The target is the ribosomal processing cysteine protease Prp from Eubacteriales.

Target sequence: MTTVTFFEKDGKILEFEFDGHANYAHEDGIVCASLSALSISTVNSLEEIAGLNENEEYFVEIYEDEDKDEVKLNFKYKTDDPDKDYISQILLRSLLLSVKNIYKEYSDRVALYVKEVKKC

Starting minibinder sequence: SKESAKKARKRAKDKLDDAIKAAEEKPDDPKAKKYLKILNILENNVAVNLKNGLIPKGKDVDKMSDKQIDRLEKLFNALEIVAEEIIKAIQ

Co-folded model of the target and the binder:
Amino acid sequence: MTTVTFFEKDGKILEFEFDGHANYAHEDGIVCASLSALSISTVNSLEEIAGLNENEEYFVEIYEDEDKDEVKLNFKYKTDDPDKDYISQILLRSLLLSVKNIYKEYSDRVALYVKEVKKC
Amino acid sequence: SKESAKKARKRAKDKLDDAIKAAEEKPDDPKAKKYLKILNILENNVAVNLKNGLIPKGKDVDKMSDKQIDRLEKLFNALEIVAEEIIKAIQ
Repeated sequence: MTTVTFFEKDGKILEFEFDGHANYAHEDGIVCASLSALSISTVNSLEEIAGLNENEEYFVEIYEDEDKDEVKLNFKYKTDDPDKDYISQILLRSLLLSVKNIYKEYSDRVALYVKEVKKC
Repeated sequence: SKESAKKARKRAKDKLDDAIKAAEEKPDDPKAKKYLKILNILENNVAVNLKNGLIPKGKDVDKMSDKQIDRLEKLFNALEIVAEEIIKAIQ
């Protein structure tokens, strides 16, 4: 089962989390690796296209445990630049759309959540 | 390393092309149809990283951090895994 969670505030995606476990079946491994690739590609695009600076405007942690076939990614985003913010939201919404499309095909292997950020 | 990430990119591209071809050769197989959808999603959403490589056009190689190179290599390794597992699943 792979879990993807997006955290929104005021209609903007501010965080996302990916928690991938490929312990059960061959298709779990395919879905987990696919979502990992999309998540990493989005982080790269935020830097390369939106121009965000790591540890200033975005924060990412990637954890892998090959013995358990686990991959975890935590992403947080904050910028005061409205041009960067606009581009970043397009990229983050594109990720959400791609995850939704995978969820439609693999809903027994993906849990997708969109939550409101509790802490201000 | 940059060299390791470049090799990973080539393997990922070659394997994705192979997986797409293998799935397209079985158009009546419901499993192959389902996998082709995920392959197309991946290709469409990561194409800039596959086409532009590790280095943005016009930038100095030495300005790319080890962390950025490592992250790109992880992306390419994940794509290779997806392609290899799909080929196995439809054969």

Every structure and binding outcome here is computed, and none has been measured.

What happens when the binder changes K to R at position 37, K to T at 59 and L to A at 75?

Prediction: Binding is greatly reduced, and the model finds no reliable placement for the variant. In the parent sequence, K37 forms a salt bridge with target E105, loop residue K59 has no lasting contact, and L75, on helix 3, lies against target A37, I40 and S41. Shrinking that leucine plausibly leaves a gap, though the swaps cannot be judged separately.

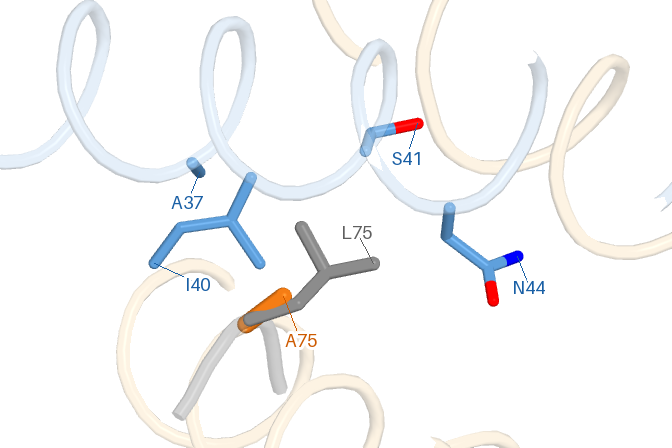
L to A at position 75 is shown by target A37, I40, S41 and N44, with the old side chain gray, the new one orange and target residues blue. In every panel, a dashed line is a polar contact in that particular model; the text follows the consensus of the predictions, so the two can differ.

How about Y to W at position 35, on binder helix 2?

Prediction: This swap reduces predicted binding and leaves the docking uncertain. Y35 rests on target I30, where tryptophan's larger ring may fit poorly.

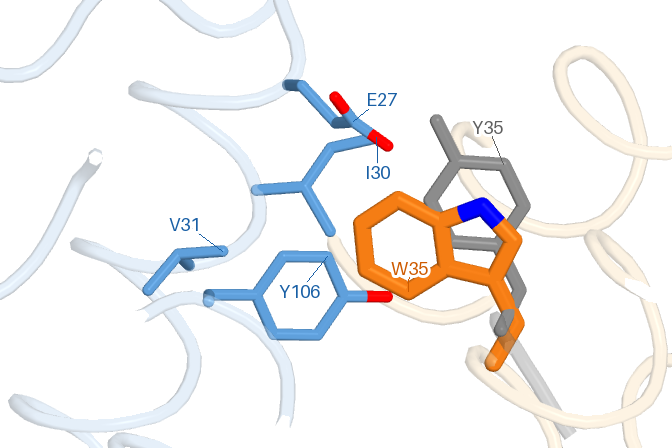
Y to W at position 35 is shown by target E27, I30 and Y106.

What does K to R at position 67, on helix 3, do?

Prediction: Binding is improved, and this variant becomes the parent sequence. Both residues touch target E54 and form a salt bridge with it, so the contacts alone do not explain the gain. Arginine's broad charged group may pair better with the glutamate.

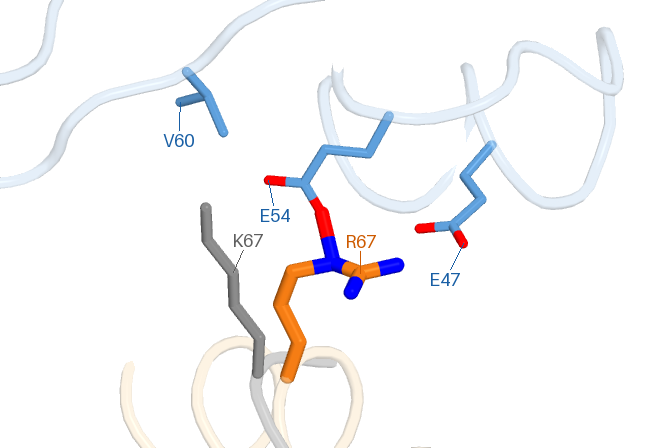
K to R at position 67 is shown by target E47, E54 and V60.

What follows from K to A at position 34, N to E at 52 and R to M at 71?

Prediction: A large reduction in binding is expected, with no dependable complex. Binder K34 pairs with target E27 and hydrogen-bonds to E105 and Y106, while N52 touches target I49. Binder R71 bridges target E47 and E54 and hydrogen-bonds to Y58. Removing positive charges from this acidic surface probably contributes.

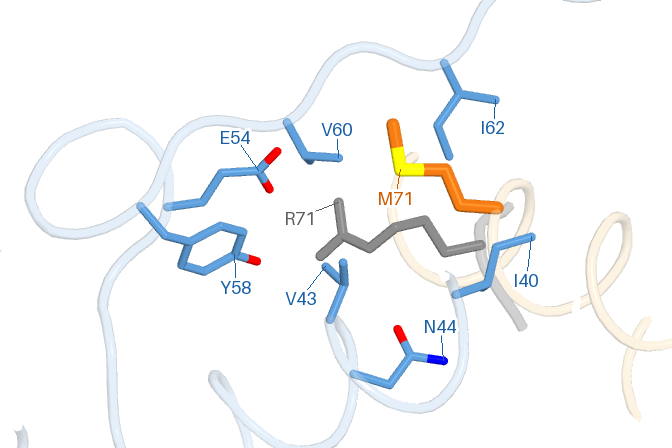
R to M at position 71 is shown by target E54, Y58 and their neighbors, with the variant laid onto the earlier design's pose.

And A to G at position 32, K to A at 34 and I to L at 86?

Prediction: Binding is sharply reduced, and the binder's placement is unclear. Alanine cannot keep K34's salt bridge to target E27. But glycine could also loosen helix 2, although A32 has no regular target contact, and leucine may fit target I30 differently from I86.

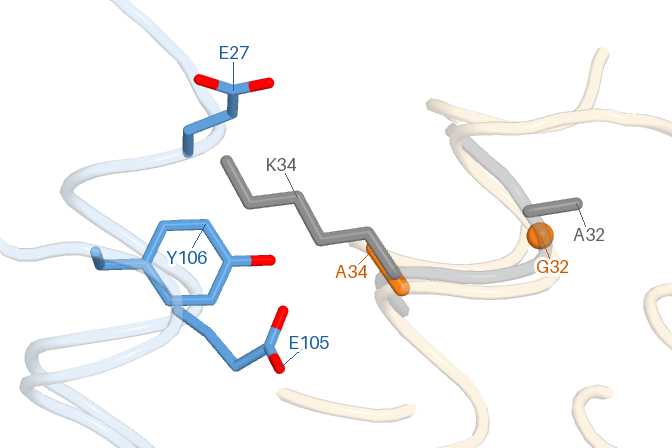
K to A at position 34 and A to G at 32 are shown with target E27, E105 and Y106.

What about I to M at position 41 with K to E at 88?

Prediction: The pair improves predicted binding, and both swaps enter the parent sequence. On helix 2, I41 touches target L38, whereas the longer, flexible M41 reaches I102. On helix 3, E88 meets target H26, where K88 had no stable partner. Binder Y35 also gains a hydrogen bond to target E27. Either swap could be responsible.

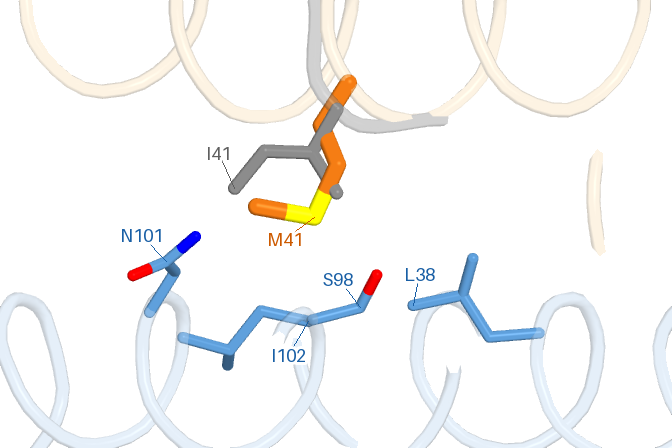
I to M at position 41 is shown by target L38, S98, N101 and I102.

How does the binder fare with Y to R at position 35 and V to E at 82?

Prediction: Binding is heavily reduced, and no trustworthy arrangement emerges. The parent's Y35 hydrogen-bonds to target E27 and covers I30, while V82 sits against target A33 and S34. Losing the aromatic ring or burying a charge against these small residues could each be costly.

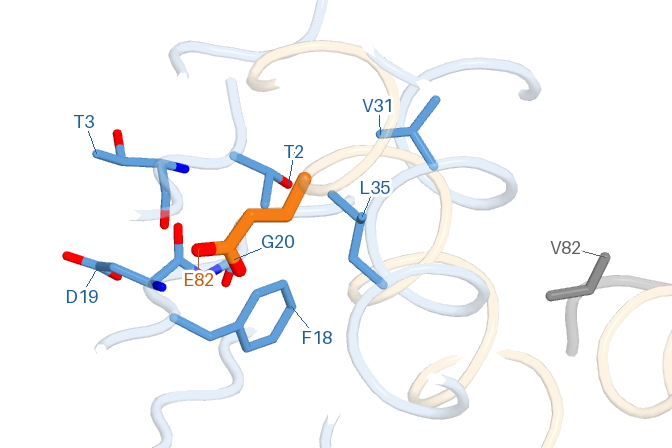
V to E at position 82 is shown by target F18, V31, L35 and others, with the variant laid onto the earlier design's pose.

What is the effect of A to V at position 78, on helix 3?

Prediction: From this swap alone, binding is greatly reduced. A78 touches target A37, and valine reaches A33 as well. Yet binder K34 and Y35 both lose their hold on target E27. The helices seem to meet so closely here that extra bulk disturbs contacts elsewhere.

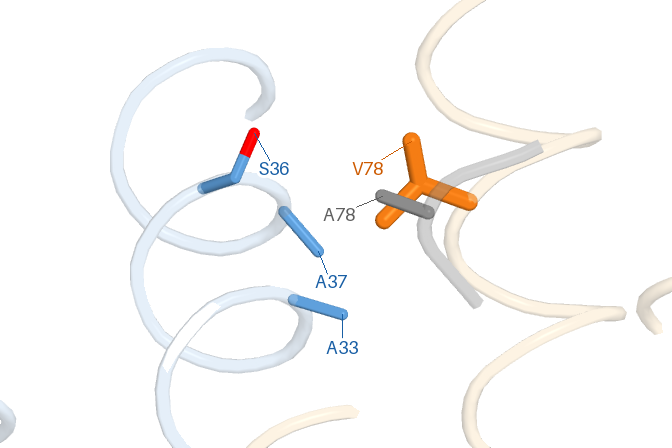
A to V at position 78 is shown by target A33, S36 and A37.

What comes of N to D at position 52, on helix 2?

Prediction: Binding is essentially unchanged, and the parent sequence stays. N52 only grazes target I49, and D52 has no consistent partner, suggesting that this position contributes little.

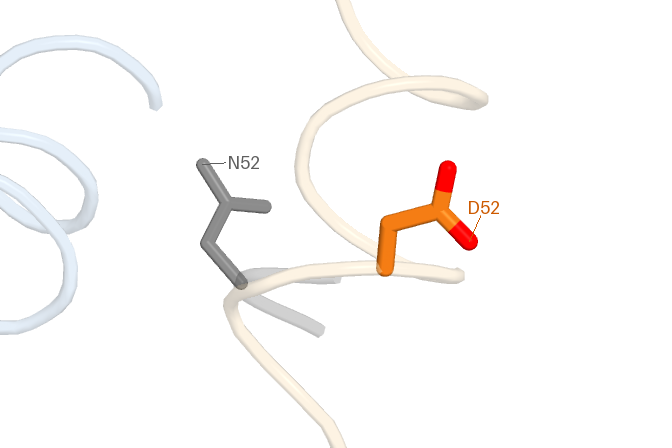
N to D at position 52 is shown with the old binder laid onto the new pose and no target residue near enough to draw.

What if the binder takes Q to L at position 68, R to S at 71 and I to V at 81?

Prediction: There is a steep reduction in predicted binding, and the docking is unresolved. Q68 hydrogen-bonds to target E47, which leucine's side chain cannot do. Serine is too short and uncharged to reproduce R71's bonds to target N44, E47, E54 and Y58. Valine also trims I81, which touches target A33. The polar losses seem the likelier cause.

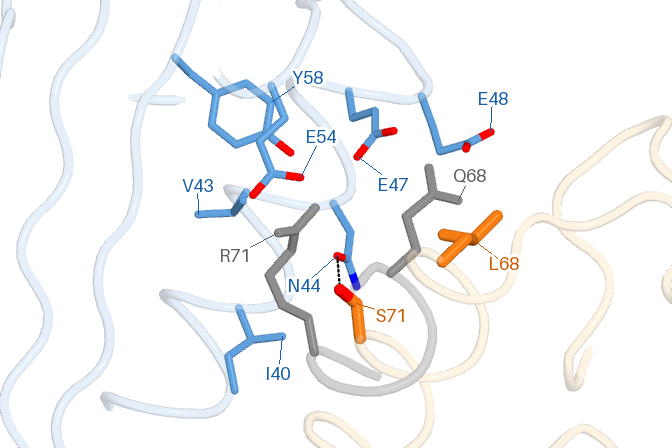
R to S at position 71 and Q to L at 68 are shown by target N44, E47, E54 and Y58.

How about I to L at position 38, I to K at 81 and E to L at 85?

Prediction: Binding is improved, and all three swaps join the parent sequence. L38 keeps isoleucine's contacts with target S34, I102 and Y106 but leaves I30. K81 still touches target A33 and adds a salt bridge to D69. L85 covers target H26, G29 and I30, a patch that may suit leucine better than glutamate, and bonds to H26 through the backbone. No swap can claim the gain alone.

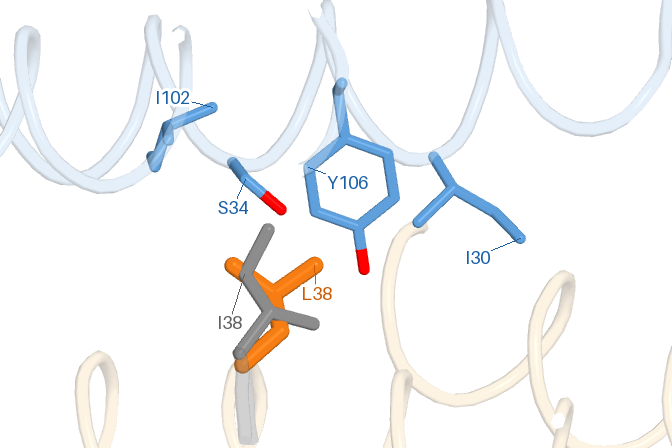
I to L at position 38 is shown by target I30, S34, I102 and Y106.

What results from Y to L at position 35, K to L at 74 and A to E at 89?

Prediction: Binding is strongly reduced. L35 keeps target I30 but loses tyrosine's contact with Y106 and its hydrogen bond to E27. L74 gives up the salt bridge to target E64. E89 hydrogen-bonds to target H26 but brings its negative charge near E27, and binder L85 loses H26.

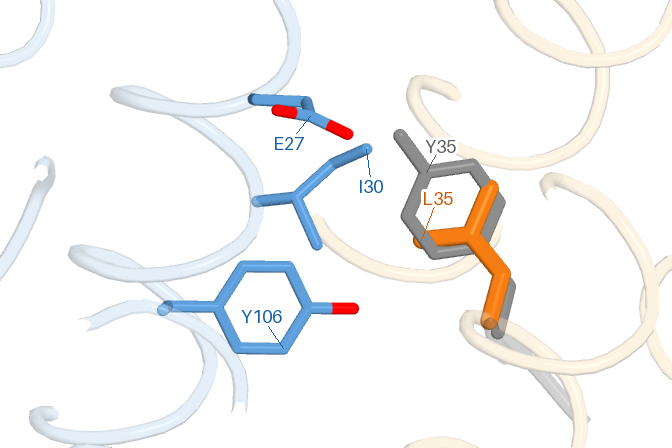
Y to L at position 35 is shown by target E27, I30 and Y106.

And K to R at position 34 with Y to L at 35?

Prediction: Here too, predicted binding is greatly reduced. L35 again holds only target I30. R34 still touches target Y106 and bonds to the backbone of E105, but lacks lysine's salt bridge to E27. Binder L85 and E88 also part from target H26.

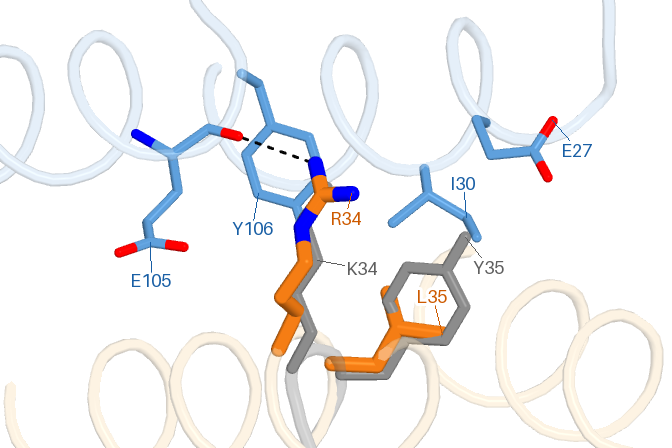
K to R at position 34 and Y to L at 35 are shown by target E27, I30, E105 and Y106.

What about K to R at position 34, K to L at 74 and A to E at 89?

Prediction: Binding is about the same, so the parent sequence is retained. R34 preserves the contacts with target E27 and Y106, L74 forfeits the E64 salt bridge, and E89 touches target H26. Since these swaps are tolerated together, losing Y35 is the likeliest cause of the previous two reductions.

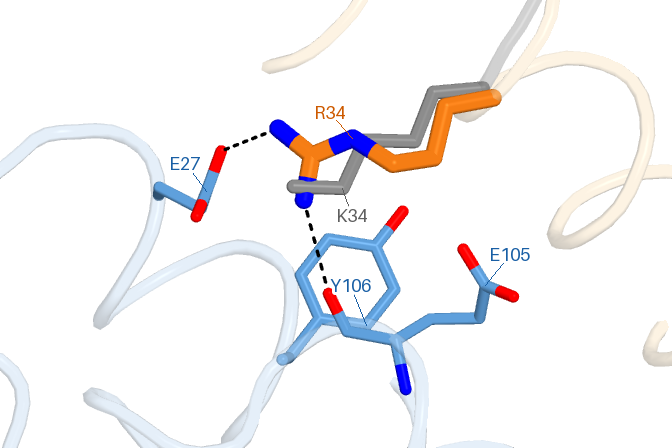
K to R at position 34 is shown by target E27, E105 and Y106.

What does I to V at position 86 do?

Prediction: The swap leaves binding roughly unchanged and is not kept. Valine still rests on target I30, so the smaller branched side chain appears sufficient.

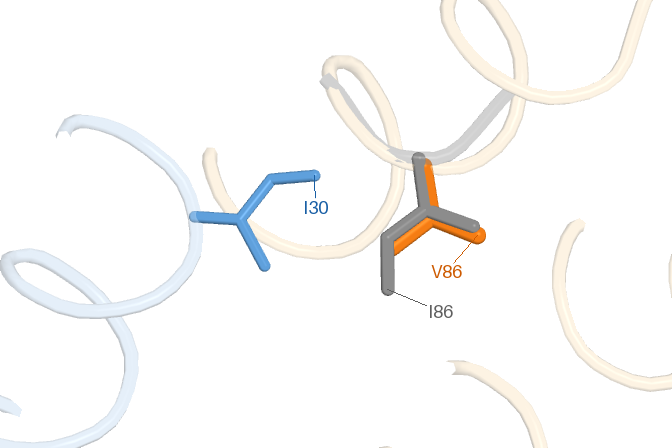
I to V at position 86 is shown by target I30.

What happens with N to L at position 45, V to K at 48 and R to Y at 71?

Prediction: Binding is reduced. L45 extends asparagine's contact with target L38 to A37 and S41, while position 48 stays out of contact. Y71 lies against target V43, V60 and I62 and hydrogen-bonds to E54, but loses arginine's salt bridges. The new packing may not repay that loss, though the other swaps could contribute.

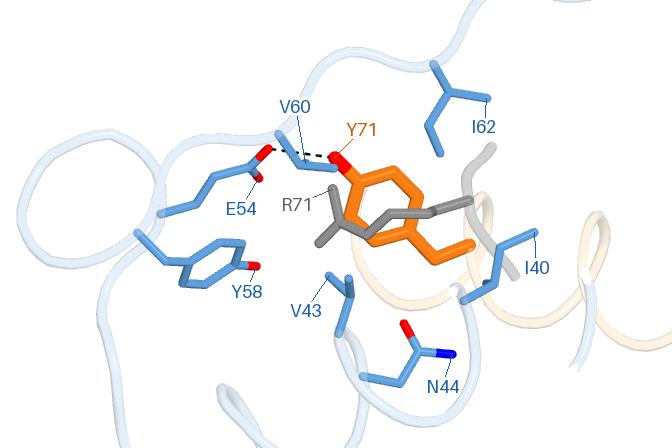
R to Y at position 71 is shown by target V43, E54, V60, I62 and their neighbors.

The best design carries L38, M41, R67, K81, L85 and E88. Its modelled interface is confident, and its predicted binding is greatly improved over the start.

Final sequence: SKESAKKARKRAKDKLDDAIKAAEEKPDDPKAKKYLKLLNMLENNVAVNLKNGLIPKGKDVDKMSDRQIDRLEKLFNALEKVAELIIEAIQ

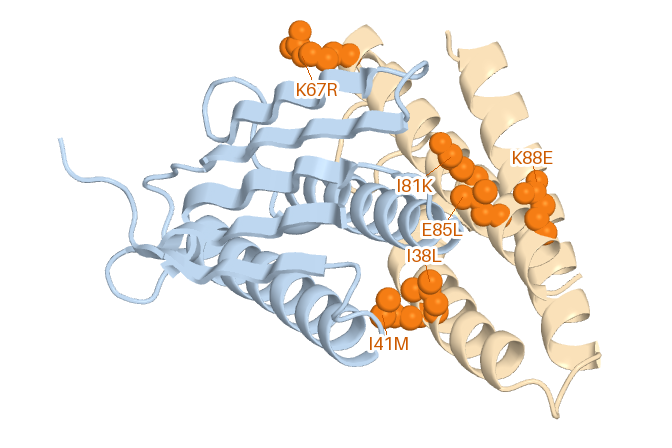
The final complex shows the target in pale blue and the binder in pale orange, with side chains that differ from the start as orange spheres.

For this target, the predictions favor a close nonpolar fit between helices, bordered by positive charges. Binder L38, M41, L42, L75, L79, V82, L85 and I86 cover the surface around target I30, A33, A37, L38 and I102. Position 78 does best kept small, and position 35 favors tyrosine, whose ring and hydroxyl can serve target I30, Y106 and E27 together.

Around that core, the favored binder has arginines at 67 and 71 facing target E54, Q68 facing E47, lysine or arginine at 34 facing E27, and K81 facing D69. Binder positions 52, 74 and 89 appear more forgiving.

The predictions argue against replacing Y35 or enlarging A78. With less certainty, because those swaps came in groups, they also discourage removing the charge at 34 or 71, shrinking L75 or putting a charge at 82.